Interviewer: The target is the SAV-6107-like HEPN domain-containing protein from Dermatophilaceae: MPAATTFDLLDRARSTLVRAHRSSTTNDRYIEAHLAALRSAAAVVSARAPRQVGRSHAPMRDTWTTLATLTPELTEWADYFALCGARRGALEAGEIASPREADDLLRDSETFHGLALAALGLPFETGAVDLGLAVAGRR

The starting nanobody, numbered sequentially rather than by an antibody scheme, is: QLQLVESGGGLVQAGGSLRLSCTASGSTIAMGWFRQGPGKEREFVASIRWVLGRTYYVDSVKGRFTISRDNAKNTLYLQMNSLKSEDTAVYYCAALYGSIRDDAEHWGKGTRVTVSS

Backbone model:
């Protein structure tokens, strides 16, 4: 069973996904969706990382690299969300996300939250159908 | 920066097939194919996201064209079957963020496809 800190991060990830769904702008939806993915990754890292003395916070860059190291099956997702982080920075600096861009990221962040739960051996809460199982509509 | 190189264009008879390739110099959020016919604006053809492989097609090519990718080679493909004269265009590979404005920043040089009657 994961530690209480890991459950707190998963809970915060879920709450962030709810905020993204309720966001009034596409930029906020993108930013919140990416933050949710980061928190899902942090939960996996917190459960799998060796104890770290003197460090309680990792930069976003460190989180994705660390996730790929500790959980190689999620490497493609880690690389993907690192690229999305650069785009999030541009949106925070004044660029405008399209509705498609924001909705795609939110969907991916929900799928990734489910993958984080699976990596931790926890019950699925999001669309397990999107976890790469035989999805007939993928053409 | 990111480089995109297309290949596979050529002359083909109507009803025929071609396979286009595009090699990217790095990882991308999504990739797609656009085309520009003679005297026309560049138009969206198909796209694929890097994770999960979700695909999107313009209606005029659904059922005839298939977009796919090989992540190990950073390579995007477009299999074009049942080609029609209206498919004649220069086909461009693009790296996408999912918005039209993002499409303009990372384009290949294009590969010409000519479909003869």
């Amino acid at each position: 069973m994961p530690a209480a800190t890991t459950f707190d991060l998963l809970d915060r990830a879920r709450s962030t996904l709810v905020r993204a769904h309720r966001s009034s702008t596409t930029n906020d939806r993108y930013i919140e969706a990416h933050l949710a993915a980061l928190r899902s990754a942090a939960a996996v890292v917190s459960a799998r990382a060796p104890r770290q003395v003197g460090r309680s916070h990792a930069p976003m860059r460190d989180t994705w690299t660390t996730l790929a190291t500790l959980t190689p099956e999620l490497t493609e997702w880690a690389d993907y969300f690192a690229l999305c982080g650069a785009r999030r920075g541009a949106l925070e600096a004044g660029e405008i996300a399209s509705p498609r861009e924001a909705d795609d990221l939110l969907r991916d962040s929900e799928t990734f939250h489910g993958l984080a739960l699976a990596a931790l051996g926890l019950p699925f809460e999001t669309g397990a159908v999107d976890l790469g199982l035989a999805v007939a509509g993928r053409r | 920066q990111l480089q995109l190189v297309e290949s596979g264009g050529g002359l083909v008879q109507a009803g025929g097939s071609l396979r286009l390739s595009c090699t990217a110099s790095g990882s991308t959020i999504a990739m797609g194919w656009f085309r520009q016919g003679p005297g026309k604006e560049r138009e969206f053809v198909a796209s694929i996201r890097w994770v999960l492989g979700r695909t999107y097609y313009v209606d005029s090519v659904k059922g005839r064209f298939t977009i796919s990718r090989d992540n190990a080679k950073n390579t995007l493909y477009l299999q074009m079957n049942s080609l029609k004269s209206e498919d004649t265009a220069v086909y461009y590979c693009a790296a996408l963020y999912g918005s039209i404005r993002d499409d303009a920043e990372h384009w290949g040089k294009g590969t010409r496809v000519t479909v003869s009657s």

Designer: Every structure and binding effect here is a computed estimate, presumably reasonable, but not a measurement.

Interviewer: In the binder, Ser27 grazes target Leu83, Ile29 rests on target Leu83 and Cys84, and Gly53 has no steady partner. Would Ser27Gln+Ile29Met+Gly53Glu likely compromise the binder's hold?

Designer: Yes, the predicted hold weakens, and no reliable pose emerges. Flexible methionine may fit that hydrophobic patch less well than branched isoleucine, but any of the three substitutions could be responsible.

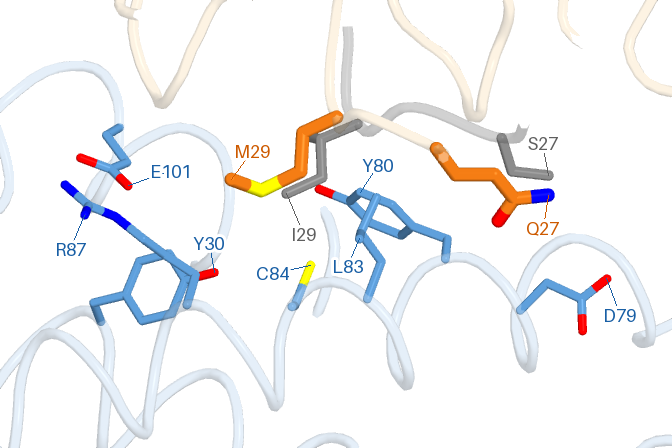
Ile29Met and Ser27Gln near target Tyr80, Leu83 and Cys84, with old side chains gray, new ones orange and target residues blue. The close-ups each come from a single predicted structure, whose polar contacts are dashed; only those that persist from model to model count as bonds in the text.

Interviewer: Binder Ser99 brushes target Ser98 and Glu101, while binder Arg101 and Ala104 make no lasting contact. Will the target be bound less tightly after Ser99Val+Arg101Gly+Ala104Thr?

Designer: Yes, less tightly, by prediction. The mutant's placement is uncertain, and such sparse original contacts don't explain the loss.

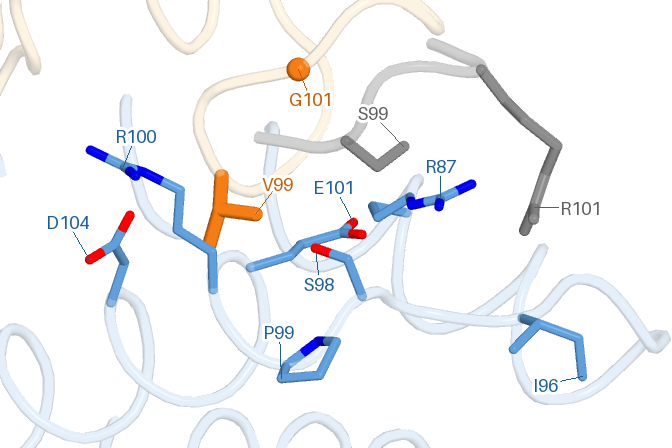
Ser99Val and Arg101Gly, overlaid on the earlier pose, near target Ser98, Arg100 and Glu101.

Interviewer: Binder Tyr97 lies against target Arg87, whereas binder Gly53 and Ser99 touch little or nothing. Up, down or flat: binding after Gly53Trp+Tyr97Pro+Ser99Gln?

Designer: Down, as modelled, with no dependable pose. Proline removes the aromatic ring and restricts the backbone, which could distort the loop, though the bulky tryptophan is also suspect.

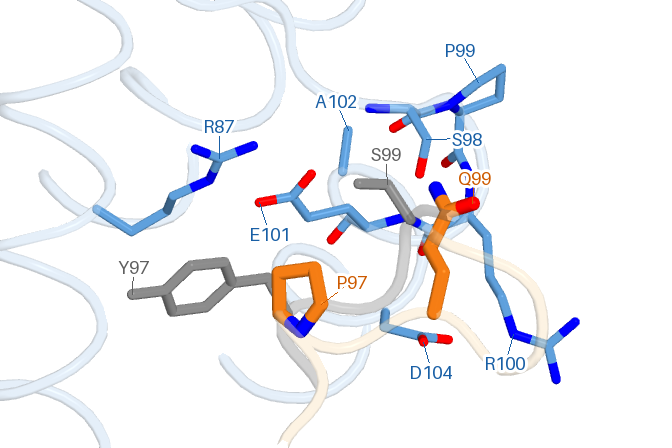
Ser99Gln and Tyr97Pro, overlaid on the earlier pose, near target Arg87, Arg100 and Glu101.

Interviewer: Binder Leu52 meets target Trp77, binder Tyr97 meets target Arg87, and binder Arg101 has no steady partner. True or false: Leu52Gly+Tyr97Leu+Arg101Tyr changes binding very little.

Designer: False; predicted binding deteriorates, and the pose is unresolved. Giving up the leucine contact and the aromatic ring together may cost too much packing.

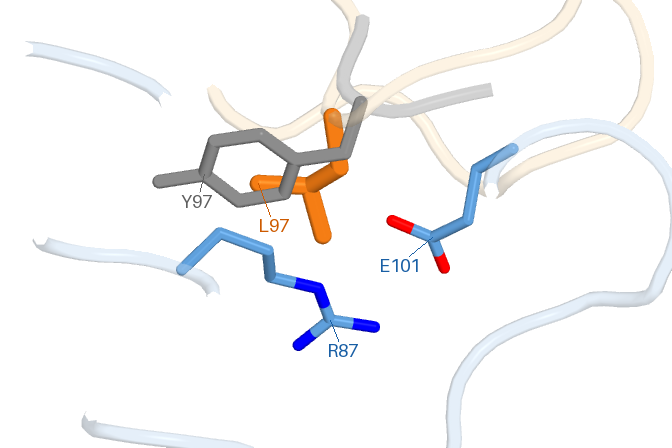
Tyr97Leu beside target Arg87 and Glu101.

Interviewer: Binder Thr28 skims target Leu83, and binder Leu52 touches target Trp77. Binder Arg54 forms a salt bridge with target Asp108 while lying against the like-charged target Arg107. What is the net effect of Thr28Glu+Leu52Met+Arg54Leu?

Designer: A net loss in computed binding, without a trustworthy pose. Losing the salt bridge may outweigh any relief from repulsion, although that substitution isn't isolated.

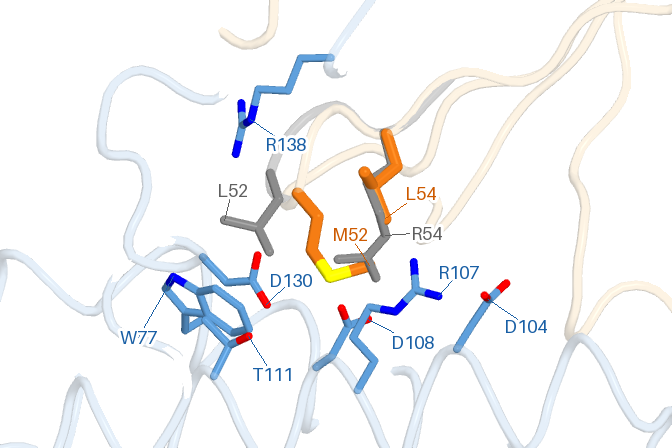
Leu52Met and Arg54Leu, overlaid on the earlier pose, near target Trp77, Arg107 and Asp108.

Interviewer: Binder Tyr56 leans on target Arg100 and hydrogen-bonds to target Asp104, while binder Leu52 covers target Trp77. Would Leu52His+Tyr56Asp likely loosen the hold?

Designer: Yes, it is expected to loosen. No clear pose shows why, but making two packing residues more polar at once may be the cost.

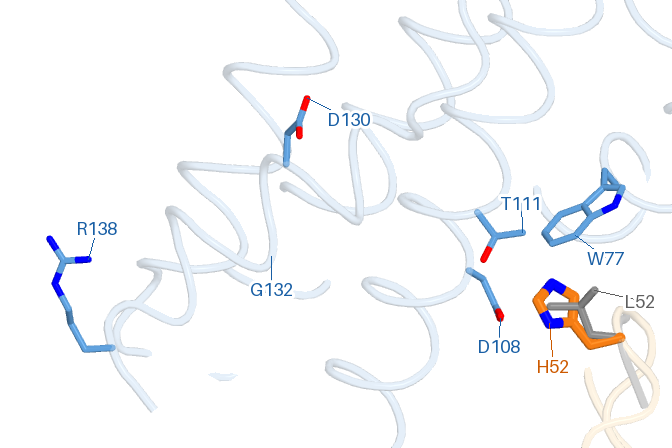
Leu52His near target Trp77, Asp108 and Thr111.

Interviewer: Binder Ile100 makes no consistent contact with the target. Will the target be bound less tightly after Ile100Gly?

Designer: No, far more tightly, in the prediction, and this mutant becomes the template for further substitutions. The glycine only grazes target Arg100, but binder Ser99 gains a hydrogen bond to target Asp104, and binder Asp103 gains one to target Ser98. Glycine's small size and backbone freedom probably let the loop settle where its neighbours can reach these partners.

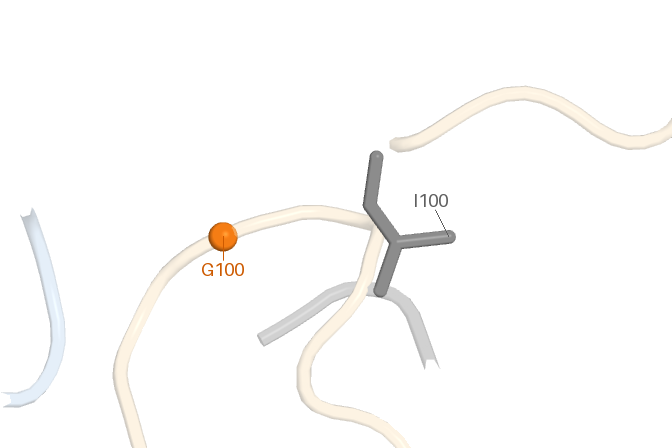
Ile100Gly, with the old binder overlaid on the new pose and no target residue near enough to draw.

Interviewer: In this template, Tyr97 contacts both target Arg87 and Glu101. Is binding up, down or flat after Tyr97Gly?

Designer: Down, by prediction. Glycine keeps only a faint touch on target Glu101 and loses target Arg87. As a lone substitution, it suggests that the ring supplies useful packing against those long, charged side chains.

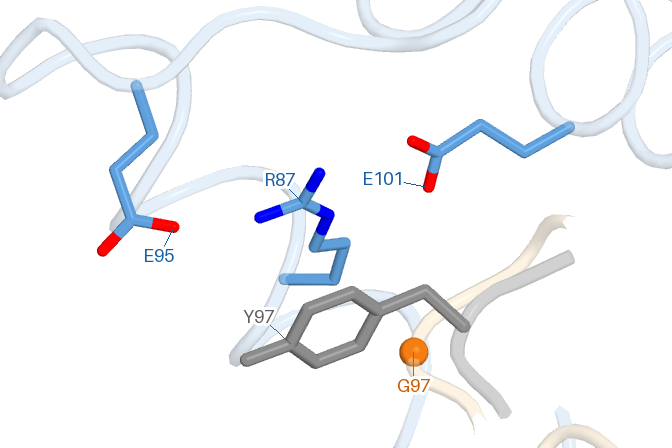
Tyr97Gly near target Arg87, Glu95 and Glu101.

Interviewer: Binder Ile29 nestles against target Tyr80, Leu83 and Cys84. Binder Tyr56 and Ser99 each touch target Arg100 and hydrogen-bond to target Asp104. True or false: Ile29Leu+Tyr56His+Ser99Glu makes little difference to the template's binding.

Designer: False; modelled binding deteriorates sharply, leaving no credible pose. Glutamate would put a negative charge beside target Asp104, a plausible cause, though the other substitutions may contribute.

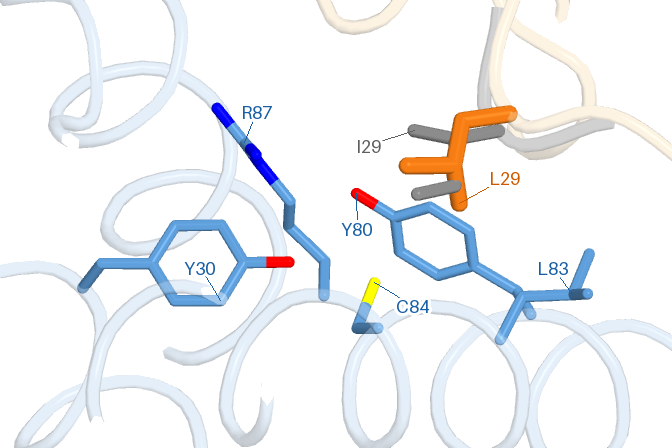
Ile29Leu near target Tyr80, Leu83 and Cys84.

Interviewer: Binder Trp50 lies across target Glu76, Tyr80 and Leu83, hydrogen-bonding to the glutamate. Binder Tyr56 still engages target Arg100 and Asp104. Gain, loss or no change from Trp50Met+Tyr56Asp?

Designer: A predicted gain, so both enter the template. The methionine sits against target Asp79 and Tyr80, and the aspartate forms a salt bridge with target Arg100. Binder Ser27 now presses on target Leu83, while binder Leu52 loses contact with target Thr111. The charge pairing may help, but neither substitution earns the credit alone. Tyr56Asp also appears in the weaker mutant with Leu52His, so context seems to matter.

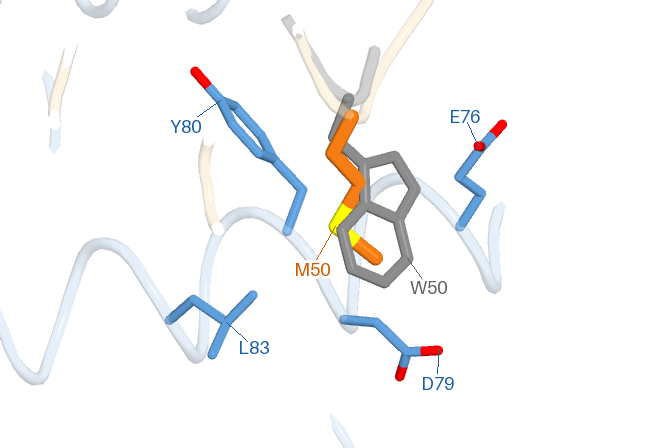
Trp50Met beside target Glu76, Asp79, Tyr80 and Leu83.

Interviewer: Binder Ile29 touches target Leu83 and Cys84, and binder Val51 tucks against target Trp77 and Tyr80. What is the net effect of giving the template Ile29Leu+Val51Asn?

Designer: A large net loss in expected binding, with the placement unresolved. Polar asparagine probably suits those aromatic rings poorly. However, both mutants carrying Ile29Leu fare badly, so isoleucine's shape may matter too.

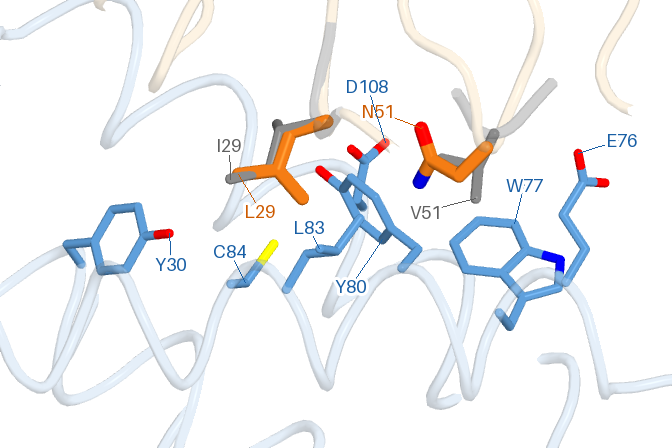
Ile29Leu and Val51Asn, overlaid on the earlier pose, near target Trp77, Tyr80, Leu83 and Cys84.

Interviewer: Binder Arg49 hydrogen-bonds to target Tyr80 and forms salt bridges with target Asp104 and Asp108. Binder Leu52 rests on target Trp77. Would Arg49Ser+Leu52Ser likely compromise the hold?

Designer: Yes, severely, according to the prediction, which offers no reliable pose. Serine has neither the reach nor the charge to bridge two aspartates, so I suspect the missing arginine, although both positions change.

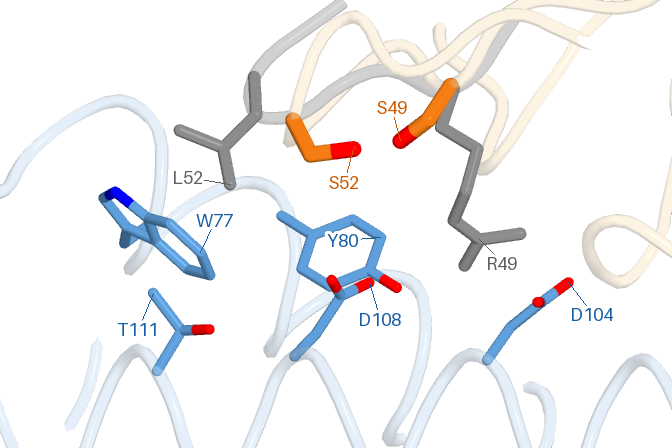
Arg49Ser and Leu52Ser, overlaid on the earlier pose, near target Trp77, Tyr80, Asp104 and Asp108.

Interviewer: Binder Asp103 hydrogen-bonds to target Ser98 but sits near the like-charged target Glu101. Binder Ile29 covers target Leu83 and Cys84. Will the target be held less tightly after Ile29Phe+Asp103His?

Designer: Yes, much less tightly, as computed, and the binder cannot be placed with confidence. Phenylalanine may crowd the hydrophobic patch, while histidine may sacrifice the hydrogen bond even as it removes the repulsion.

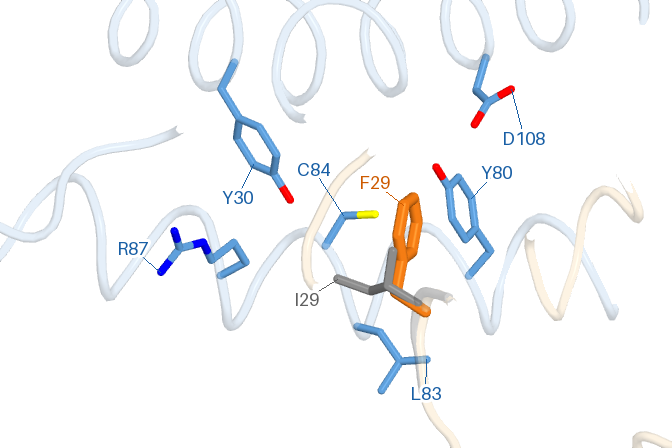
Ile29Phe, overlaid on the earlier pose, near target Tyr80, Leu83 and Cys84.

Interviewer: Binder Ile29 meets target Leu83 and Cys84, binder Arg49 engages target Tyr80, Asp104 and Asp108, and binder Leu52 meets target Trp77. Up, down or flat after Ile29Gln+Arg49Gln+Leu52Tyr?

Designer: Far down in predicted binding, with no settled pose. Glutamine can hydrogen-bond, but it probably replaces neither isoleucine's hydrophobic surface nor arginine's charge.

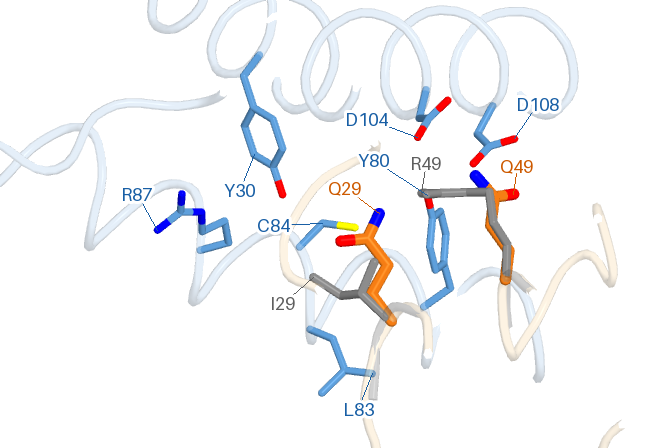
Ile29Gln and Arg49Gln, overlaid on the earlier pose, near target Leu83, Cys84, Asp104 and Asp108.

Interviewer: Binder Arg49 and Leu52 have those same partners, and binder Tyr97 lies on target Arg87 and Glu101. True or false: Arg49Gln+Leu52Lys+Tyr97Ile hardly alters binding.

Designer: False; computed binding falls steeply, and the pose is uncertain. Every mutant lacking binder Arg49 suffers badly, which points to its salt bridges, although it never changes alone and here an aromatic ring goes too.

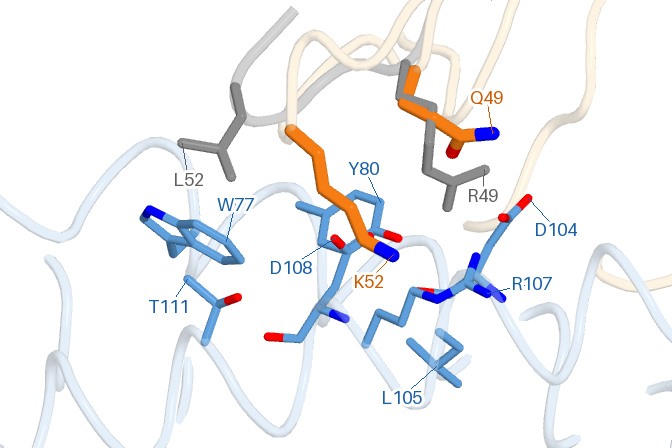
Arg49Gln and Leu52Lys, overlaid on the earlier pose, near target Trp77, Asp104 and Asp108.

Interviewer: Binder Met50 touches target Asp79 and Tyr80, binder Leu52 touches target Trp77, and binder Tyr97 touches target Arg87 and Glu101. Gain, loss or no change from Met50Arg+Leu52Gly+Tyr97Phe?

Designer: A gain in modelled binding, and all three are kept. The arginine lies along target Tyr80 and Leu83, the glycine just brushes target Trp77, and the phenylalanine retains both of tyrosine's partners. Binder Arg54 adds a salt bridge to target Asp104, perhaps because glycine lets its loop shift. Yet Leu52Gly also occurs in an earlier, weaker mutant, so the credit belongs to the combination.

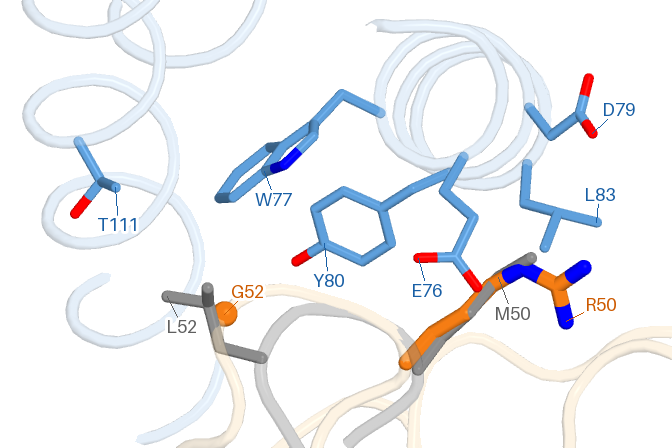
Met50Arg and Leu52Gly near target Trp77, Asp79, Tyr80 and Leu83.

Interviewer: Which design comes out best overall?

Designer: That one, predicted to bind far better than the start. It carries Trp50Arg+Leu52Gly+Tyr56Asp+Tyr97Phe+Ile100Gly: QLQLVESGGGLVQAGGSLRLSCTASGSTIAMGWFRQGPGKEREFVASIRRVGGRTDYVDSVKGRFTISRDNAKNTLYLQMNSLKSEDTAVYYCAALFGSGRDDAEHWGKGTRVTVSS

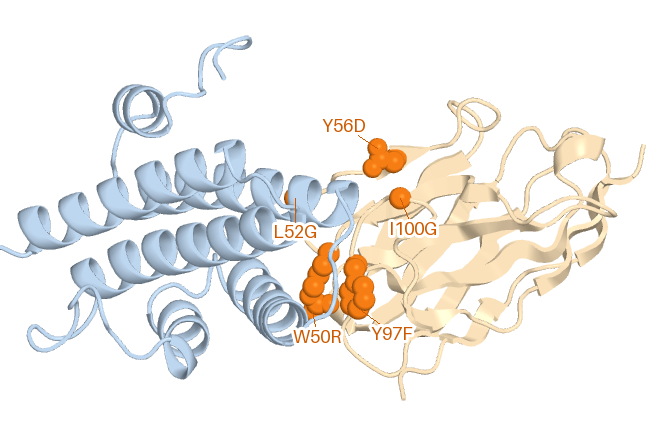
The whole final complex, with the target pale blue, the binder pale orange and side chains that differ from the start as orange spheres.

Interviewer: What does this target want from a binder?

Designer: The predictions favor long, positive side chains at binder positions 49 and 54, facing target Asp104 and Asp108. They also favor branched hydrophobic ones: binder Ile29 on target Leu83 and Cys84, and binder Val51 on target Trp77 and Tyr80. Binder position 97 suits an aromatic ring against target Arg87 and Glu101, while position 50 accepts several long side chains against target Tyr80.

The clearest preference is glycine at binder position 100, which seems to help binder Ser99 and Asp103 form their hydrogen bonds. The predictions argue against stripping the ring from binder position 97. On the less certain evidence of combined substitutions, they also discourage removing binder Arg49 or Arg54, replacing binder Ile29, making position 51 polar or making position 99 acidic.